Designing a nanobody against RimP

A tyrosine on a helix of the target, ribosome maturation factor RimP from Cyclonatronum, offers an aromatic ring beside a leucine, with acidic loops nearby. The binder facing this site is a 115-residue nanobody. All structures and binding effects reported here come from computation, not measurement.

Target sequence: MLQKDSQLDEIRSLITRNLTREDVFLVDLELKSSSGAPSLSVYIESDSGGIKLDDCALISRQVQTVIEAHEVLGDRFTLNVSSPGLDRPLKLQRQYYLNIGRKARVKHQAETEKGPEVVVTEGQLKQVDDDHIILQMQKKEAVIRFGHIIETKIIPSF

Starting binder: QVQLQESGGGLVQPGGSLRLSCAASGSAISKYNMGWYRQPPGKQREWVATIFPDGDIRYADSVKGRFAISRDNAKNTVYLQMNDLKPEDTAVYYCNAYRAGAASWGQGTQVTVSS

This is the structural model for those sequences.
């Protein structure tokens, strides 16, 4: 029984097709239905460096309308639209561009003396290319291919 | 779609200053992540600075405190003020505009820091 996964795929498609701003993109969805009406969380980002509260409100209304029109969650559901927090890992290459210049912690596969291992590298996100990123560390750079990345989190700098 | 043209490069002595300009046409820069990159001789292009539409500014660690990015939306132009220049700043400097998953690049302007 994979109805929840099929539902999420349908919702993702509906939202993606109906986002009208070119610089706004869907990062992730979460659907919770454990205690009554479903609760859908929609995480979006903007290439422009931030999503304003007014933008979230407008997109929330657009998403609500589309979900209701296609009847994918029934009559009653809770909808929350926001940007991801810093505690959420980056999922999309497009998100890396937003975070250029910030400190990142990258869990990735690397070749070591003992063979392939999972390691953690921290540094300033210096470059984002099609197939890799470059982290600037104190005296050297680390080149990490996207295909080797397991998880990337942005480290707050205060 | 946006076209970018850099200017202001040249030969300067260590400790000197230059201001680079990036004039844009075809679209308003106010909606783009505007940036400067540089390609030192024999090396890959590397990021220098970005100014986002919301006014957030970020710098590579190697230039923090010496370089300043700014923009003038009315003139549709981005600037890079480069102070306390060092020989390692020698590079071709490129202006970059990023939006909606796509980047546009200028043709570059040469900066040479040499005595």

Residues are numbered sequentially along each chain, not by an antibody scheme, and belong to the binder unless marked as the target's. Each variant is made from, and compared with, the current lead, which is initially the starting binder.

1. K31 in CDR1 has no steady target contact, while Y98 in CDR3 rests against target Y97. Relative to the current lead, would K31->Q with Y98->L be expected to raise or lower binding? Prediction: Lower it, most likely by a wide margin. The variant has no reliable modelled placement. Losing the contact between aromatic rings may matter, but neither mutation is tested alone.

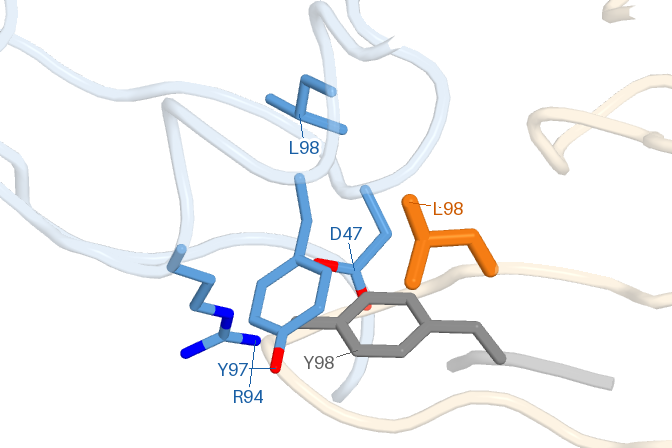
Y98->L, with the old side chain in gray, the new one in orange, and target D47, R94, Y97 and L98 in blue. The close-ups each come from a single predicted structure, whose polar contacts are dashed; the text goes by what most predictions agree on, which may be fewer bonds.

2. P53 in CDR2 lies against target S48. A100 in CDR3 touches target E22 and hydrogen-bonds through its backbone to target D47. Do P53->W and A100->N leave affinity intact? Prediction: No, computed affinity drops. The binding geometry becomes uncertain, perhaps because larger side chains crowd these close approaches.

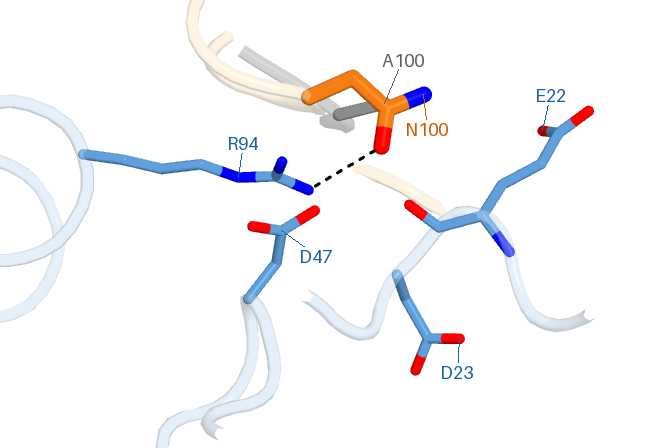
A100->N beside target E22, D23, D47 and R94.

3. In CDR2, D54 grazes target S48, G49 and G50. R58 hydrogen-bonds to the backbone of target L98 and I100 and lies against target R102, despite their like charges. Consider D54->N with R58->F. Does the pair raise, lower, or preserve binding? Prediction: Lowers it. No dependable complex emerges. Phenylalanine removes the charge repulsion but cannot supply arginine's hydrogen bonds, a plausible net loss.

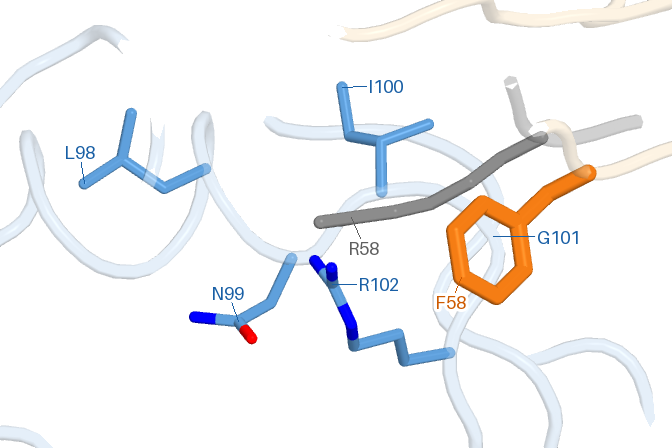
R58->F beside the target stretch from L98 to R102.

4. A100 contacts target E22 and D47, and its neighbor G101 brushes target D47 and R94. What do A100->Y and G101->D mean for target engagement? Prediction: Probably weaker engagement. The new contacts cannot be assigned with confidence. Tyrosine may be too bulky here, and aspartate brings negative charge toward an acidic loop.

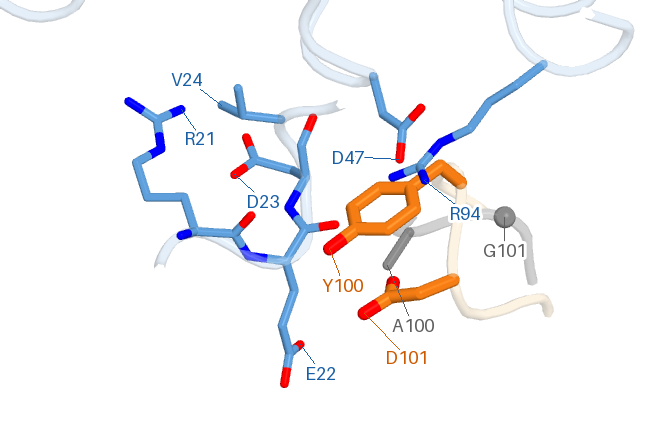
A100->Y and G101->D, laid onto the earlier design's pose, near target E22, D23, D47 and R94.

5. D56 in CDR2 just reaches target R102, while R99 in CDR3 forms a salt bridge with target E22 and leans on target D23. Is the effect of D56->E with R99->F on affinity enhancing, neutral, or detrimental? Prediction: Enhancing, and both mutations enter the current lead. F99 lies against target E22 and D23, while E56 still only grazes target R102. Ring packing may compensate for the lost salt bridge, though the gain cannot be assigned to either mutation.

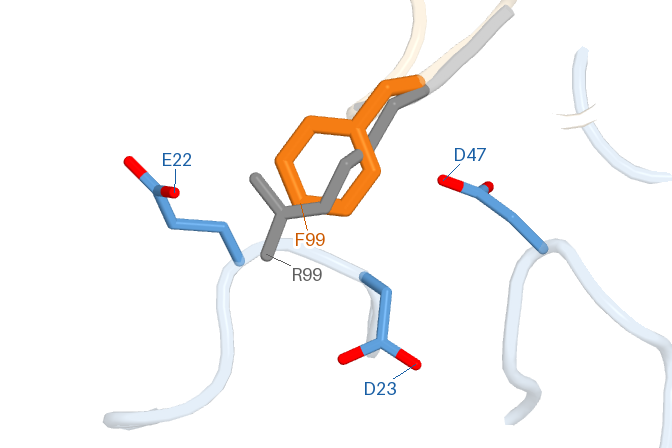
R99->F beside target E22, D23 and D47.

6. N33 in CDR1 hydrogen-bonds to the backbone of target D47, and F52 in CDR2 lightly touches target D47, S48 and L98. Would N33->V with F52->L be expected to raise or lower binding? Prediction: Neither; binding likely stays about the same, and the current lead is kept. V33 skims target D47, L52 has no steady contact, and R58 gains packing against target G101. The N33 hydrogen bond appears dispensable.

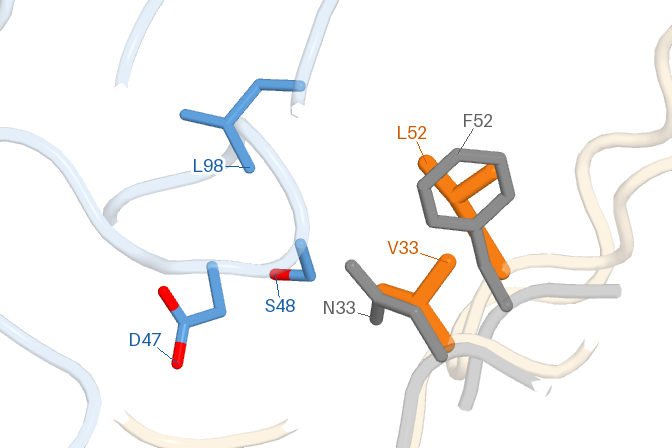
F52->L and N33->V near target D47, S48 and L98.

7. R58 bonds to the target backbone at L98 and I100, and A100 sits against target E22 and D47. Do R58->L and A100->W leave affinity intact? Prediction: No, expected affinity drops sharply. The binder finds no convincing position. Leucine cannot make the side-chain hydrogen bonds, and tryptophan probably overfills alanine's space.

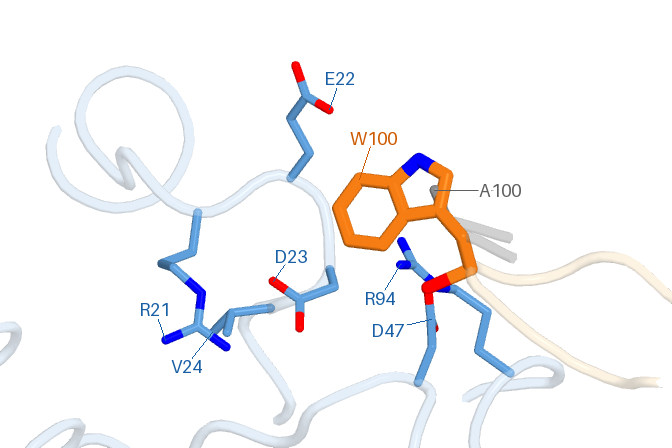
A100->W near target R21 to V24, D47 and R94.

8. R58 reaches the backbone of target L98 and I100, while F99 covers target E22 and D23. Consider R58->S with F99->H. Does this raise, lower, or preserve binding? Prediction: Lowers it greatly. The modelled arrangement is unreliable. Serine is probably too short to replace arginine's bonds, and histidine offers a smaller, more polar ring.

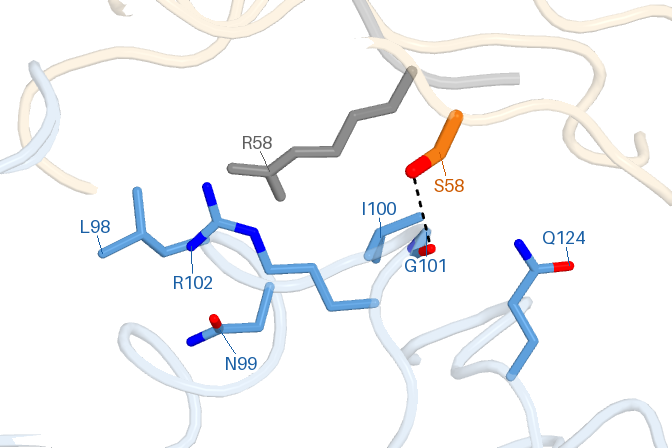
R58->S near target L98 to R102 and Q124.

9. Y59 in CDR2 and A100 use their backbones to hydrogen-bond to target Q124 and D47, respectively, and A100 also touches target E22. What is the consequence of Y59->F with A100->P for engagement? Prediction: Probably much weaker engagement. No trustworthy interface results. Proline lacks a backbone amide hydrogen and restricts loop shape, so it may break the bond to target D47.

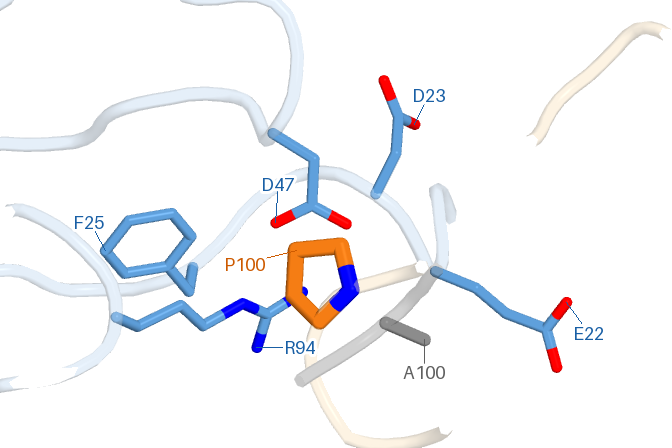
A100->P, laid onto the earlier design's pose, near target E22, D23, F25, D47 and R94.

10. Y59 and A100 make those same contacts with target Q124, D47 and E22. How should Y59->W with A100->D be classified for affinity: enhancing, neutral, or detrimental? Prediction: Detrimental. Both backbone bonds survive, and D100 gains a salt bridge with target R94 but sits near the like charge of target D47. Framework R45 and D61 lose their backbone bonds to target Q127 and Q124, and Y98 loses the packing against target D47 that it has in the current lead. Repulsion and these losses may outweigh the new bridge.

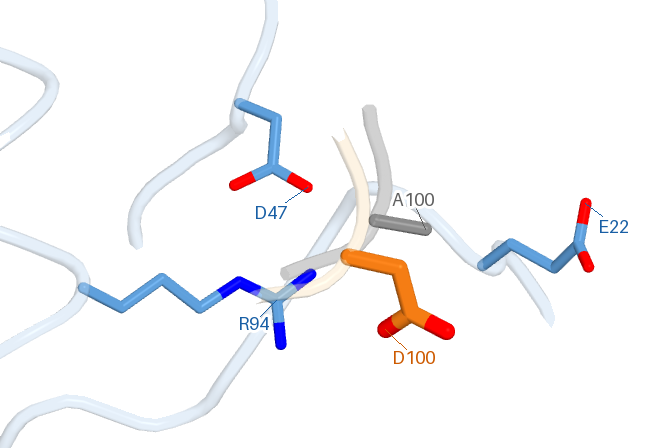
A100->D beside target E22, D47 and R94.

11. R58 bonds to target L98 and I100, and Y98 rests on target D47 and Y97. Relative to the current lead, would R58->S with Y98->W raise or lower binding? Prediction: Lower it, most likely severely. The geometry is too uncertain to read. Losing arginine's reach is again a candidate cause, and the larger ring at position 98 may fit poorly.

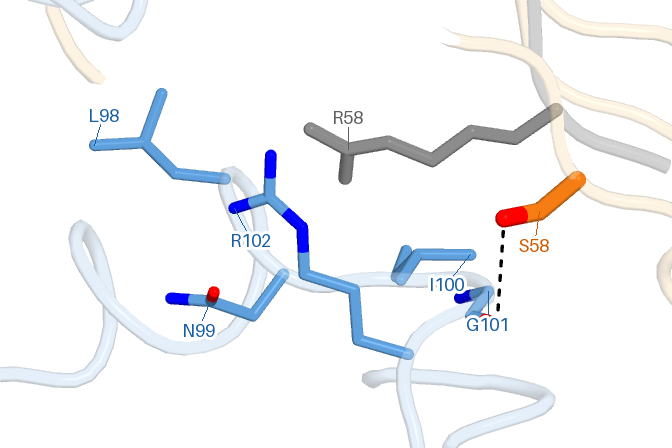
R58->S alongside target L98, N99, I100, G101 and R102.

12. Y98 contacts target D47 and Y97, while G101 skims target D47 and R94. Do Y98->V and G101->I leave affinity intact? Prediction: No, computed affinity falls steeply. No clear binding mode appears. Replacing glycine may crowd the interface or strain the CDR3 turn, though this pair cannot separate that from valine's effect.

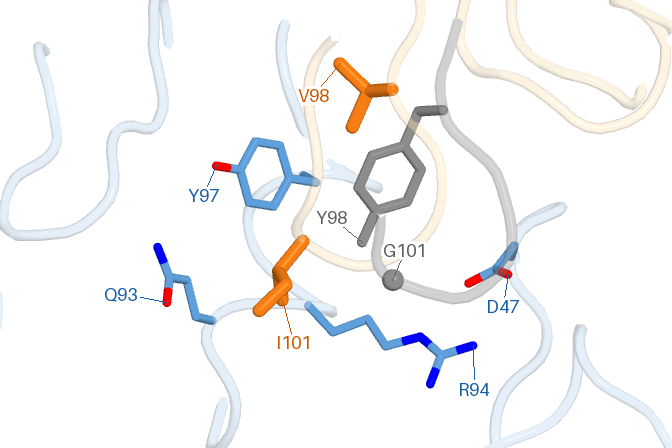
G101->I and Y98->V near target D47, Q93, R94 and Y97.

13. P53 meets target S48, and G101 lies at the edge of target D47 and R94. Consider P53->R with G101->L. Does the pair raise, lower, or preserve binding? Prediction: Lowers it substantially. The binder's placement is unresolved. Proline and glycine both influence backbone shape, so replacing them may distort CDR2 and CDR3.

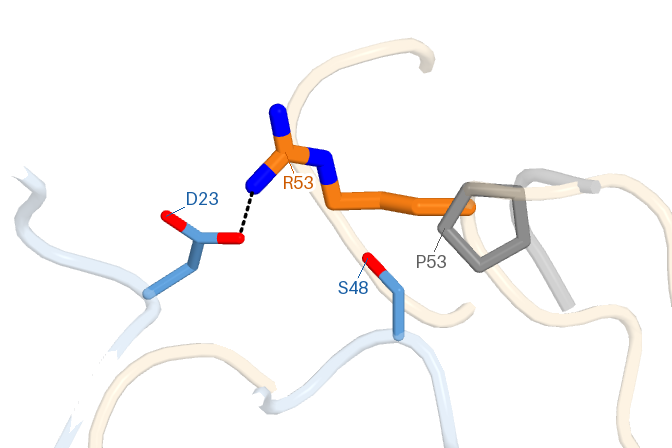
P53->R near target D23 and S48.

14. Y98 lies against target D47 and Y97, while A103, later in CDR3, has no steady contact. What do Y98->V and A103->P mean for engagement? Prediction: Probably stronger engagement, and this variant becomes the current lead. V98 and P103 both press against target Y97. K31 gains a salt bridge with target E22, F52 meets target L98, and F99 reaches target D47, while R45, Y59 and D61 lose backbone bonds to target Q127 or Q124. The binder seems to settle toward its loops. Since variant 12 also carries V98, its loss more likely reflects I101 or the absence of P103.

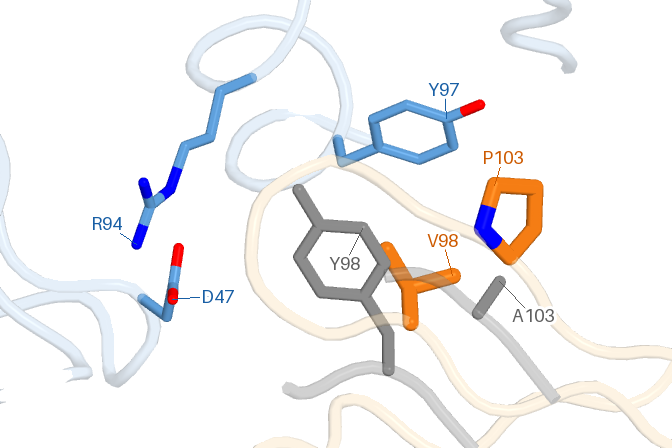
Y98->V and A103->P beside target D47, R94 and Y97.

15. K31 now pairs with target E22, and N33 only brushes target D47, Y97 and L98. Is K31->N with N33->I enhancing, neutral, or detrimental for affinity? Prediction: Strongly detrimental. I33 packs against target Y97, but N31 merely grazes target D47, against which F99 no longer packs. Losing the lysine's salt bridge is a likely cause.

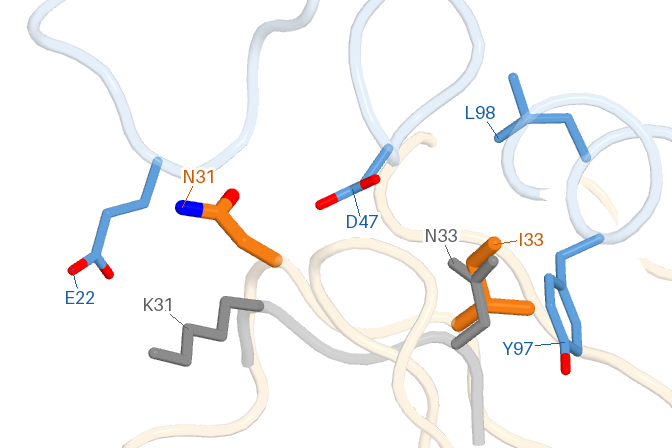
N33->I and K31->N near target E22, D47, Y97 and L98.

16. T50 in CDR2 makes slight contact with target I100, and A100 keeps its backbone bond to target D47. Would T50->M with A100->Y be expected to raise or lower binding? Prediction: Lower it, most likely by a lot. The complex cannot be modelled with confidence. Crowding at position 100 would fit the earlier variants, although methionine may contribute.

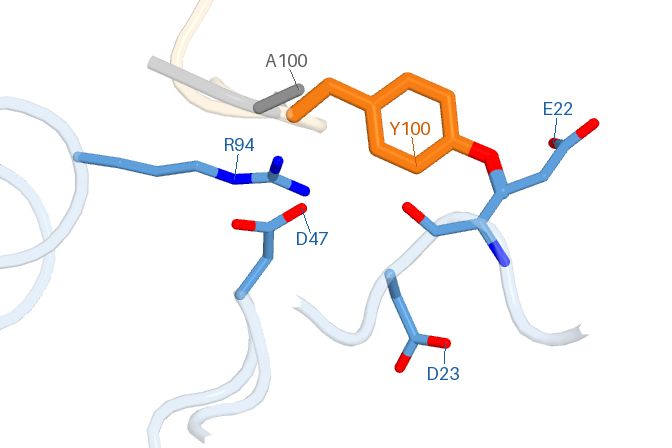
A100->Y beside target E22, D23, D47 and R94.

17. K31 bridges to target E22, while N33 lightly touches target D47, Y97 and L98. Do K31->N and N33->V leave affinity intact? Prediction: No, modelled affinity drops heavily. N31 and V33 only skim target S48 and D47, respectively. R58 gains packing against target G101, and F99 loses its packing against target D47. Because V33 is tolerated in variant 6, suspicion falls on the missing lysine.

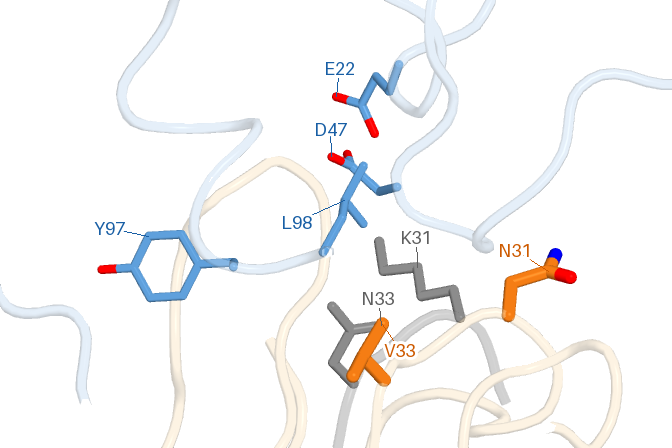
N33->V and K31->N near target E22, D47, Y97 and L98.

18. N33 has glancing contacts with target D47, Y97 and L98, and A102 in CDR3 has no steady partner. Consider N33->I with A102->K. Does this raise, lower, or preserve binding? Prediction: Raises it, and both mutations join the current lead. I33 settles against target Y97, while K102 makes no lasting contact. Added nonpolar packing is the visible explanation, but a longer-range effect of lysine's charge remains possible. The contrast with variant 15 again suggests that K31 matters.

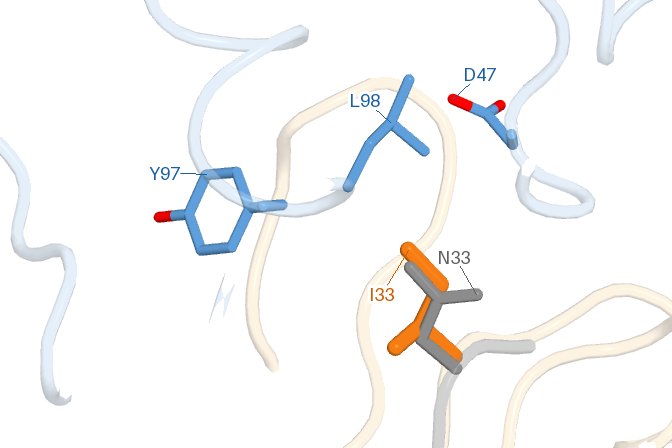
N33->I beside target D47, Y97 and L98.

Variant 18 is the best design overall, carrying N33->I, D56->E, Y98->V, R99->F, A102->K and A103->P. It is predicted to bind far better than the starting binder, with moderate confidence in the modelled interface.

Final binder: QVQLQESGGGLVQPGGSLRLSCAASGSAISKYIMGWYRQPPGKQREWVATIFPDGEIRYADSVKGRFAISRDNAKNTVYLQMNDLKPEDTAVYYCNAVFAGKPSWGQGTQVTVSS

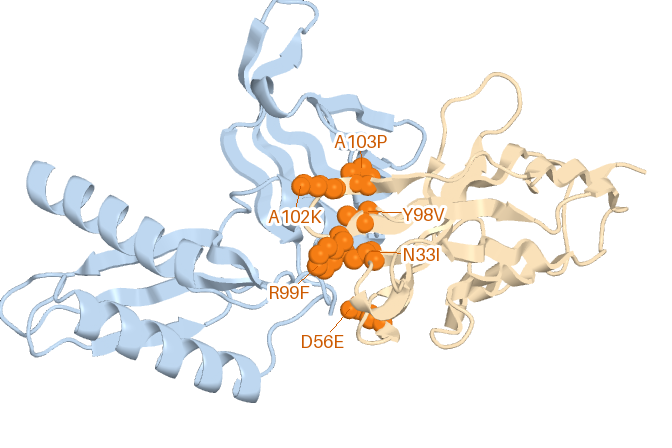
The whole final complex, with the target in pale blue, the binder in pale orange, and side chains that differ from the start as orange spheres.

The predictions favor nonpolar packing on the target's helix, with branched I33 and V98 against target Y97 and aromatic F52 against target L98. V98 is favored in company with P103, and neither is tested alone. At the target's acidic loops, they favor a positive K31 paired with target E22, a phenyl ring at binder position 99 over target E22 and D23, and a small A100 whose backbone bonds to target D47.

Along the neighboring target stretch, the favored binder keeps R58 for its hydrogen bonds to the backbone of target L98 and I100, with framework W47 against target I100, G101 and K126. Salt bridges from E56 to target R102 and from R45 to target D129, together with P53 against target S48, complete the modelled interface.

The predictions argue against replacing R58 or A100, removing the charge of K31, giving G101 a bulky or acidic side chain, or exchanging P53 for a large residue. Every variant with such a change is predicted to bind worse, although each carries a second mutation, so these preferences remain inferences from recurring patterns.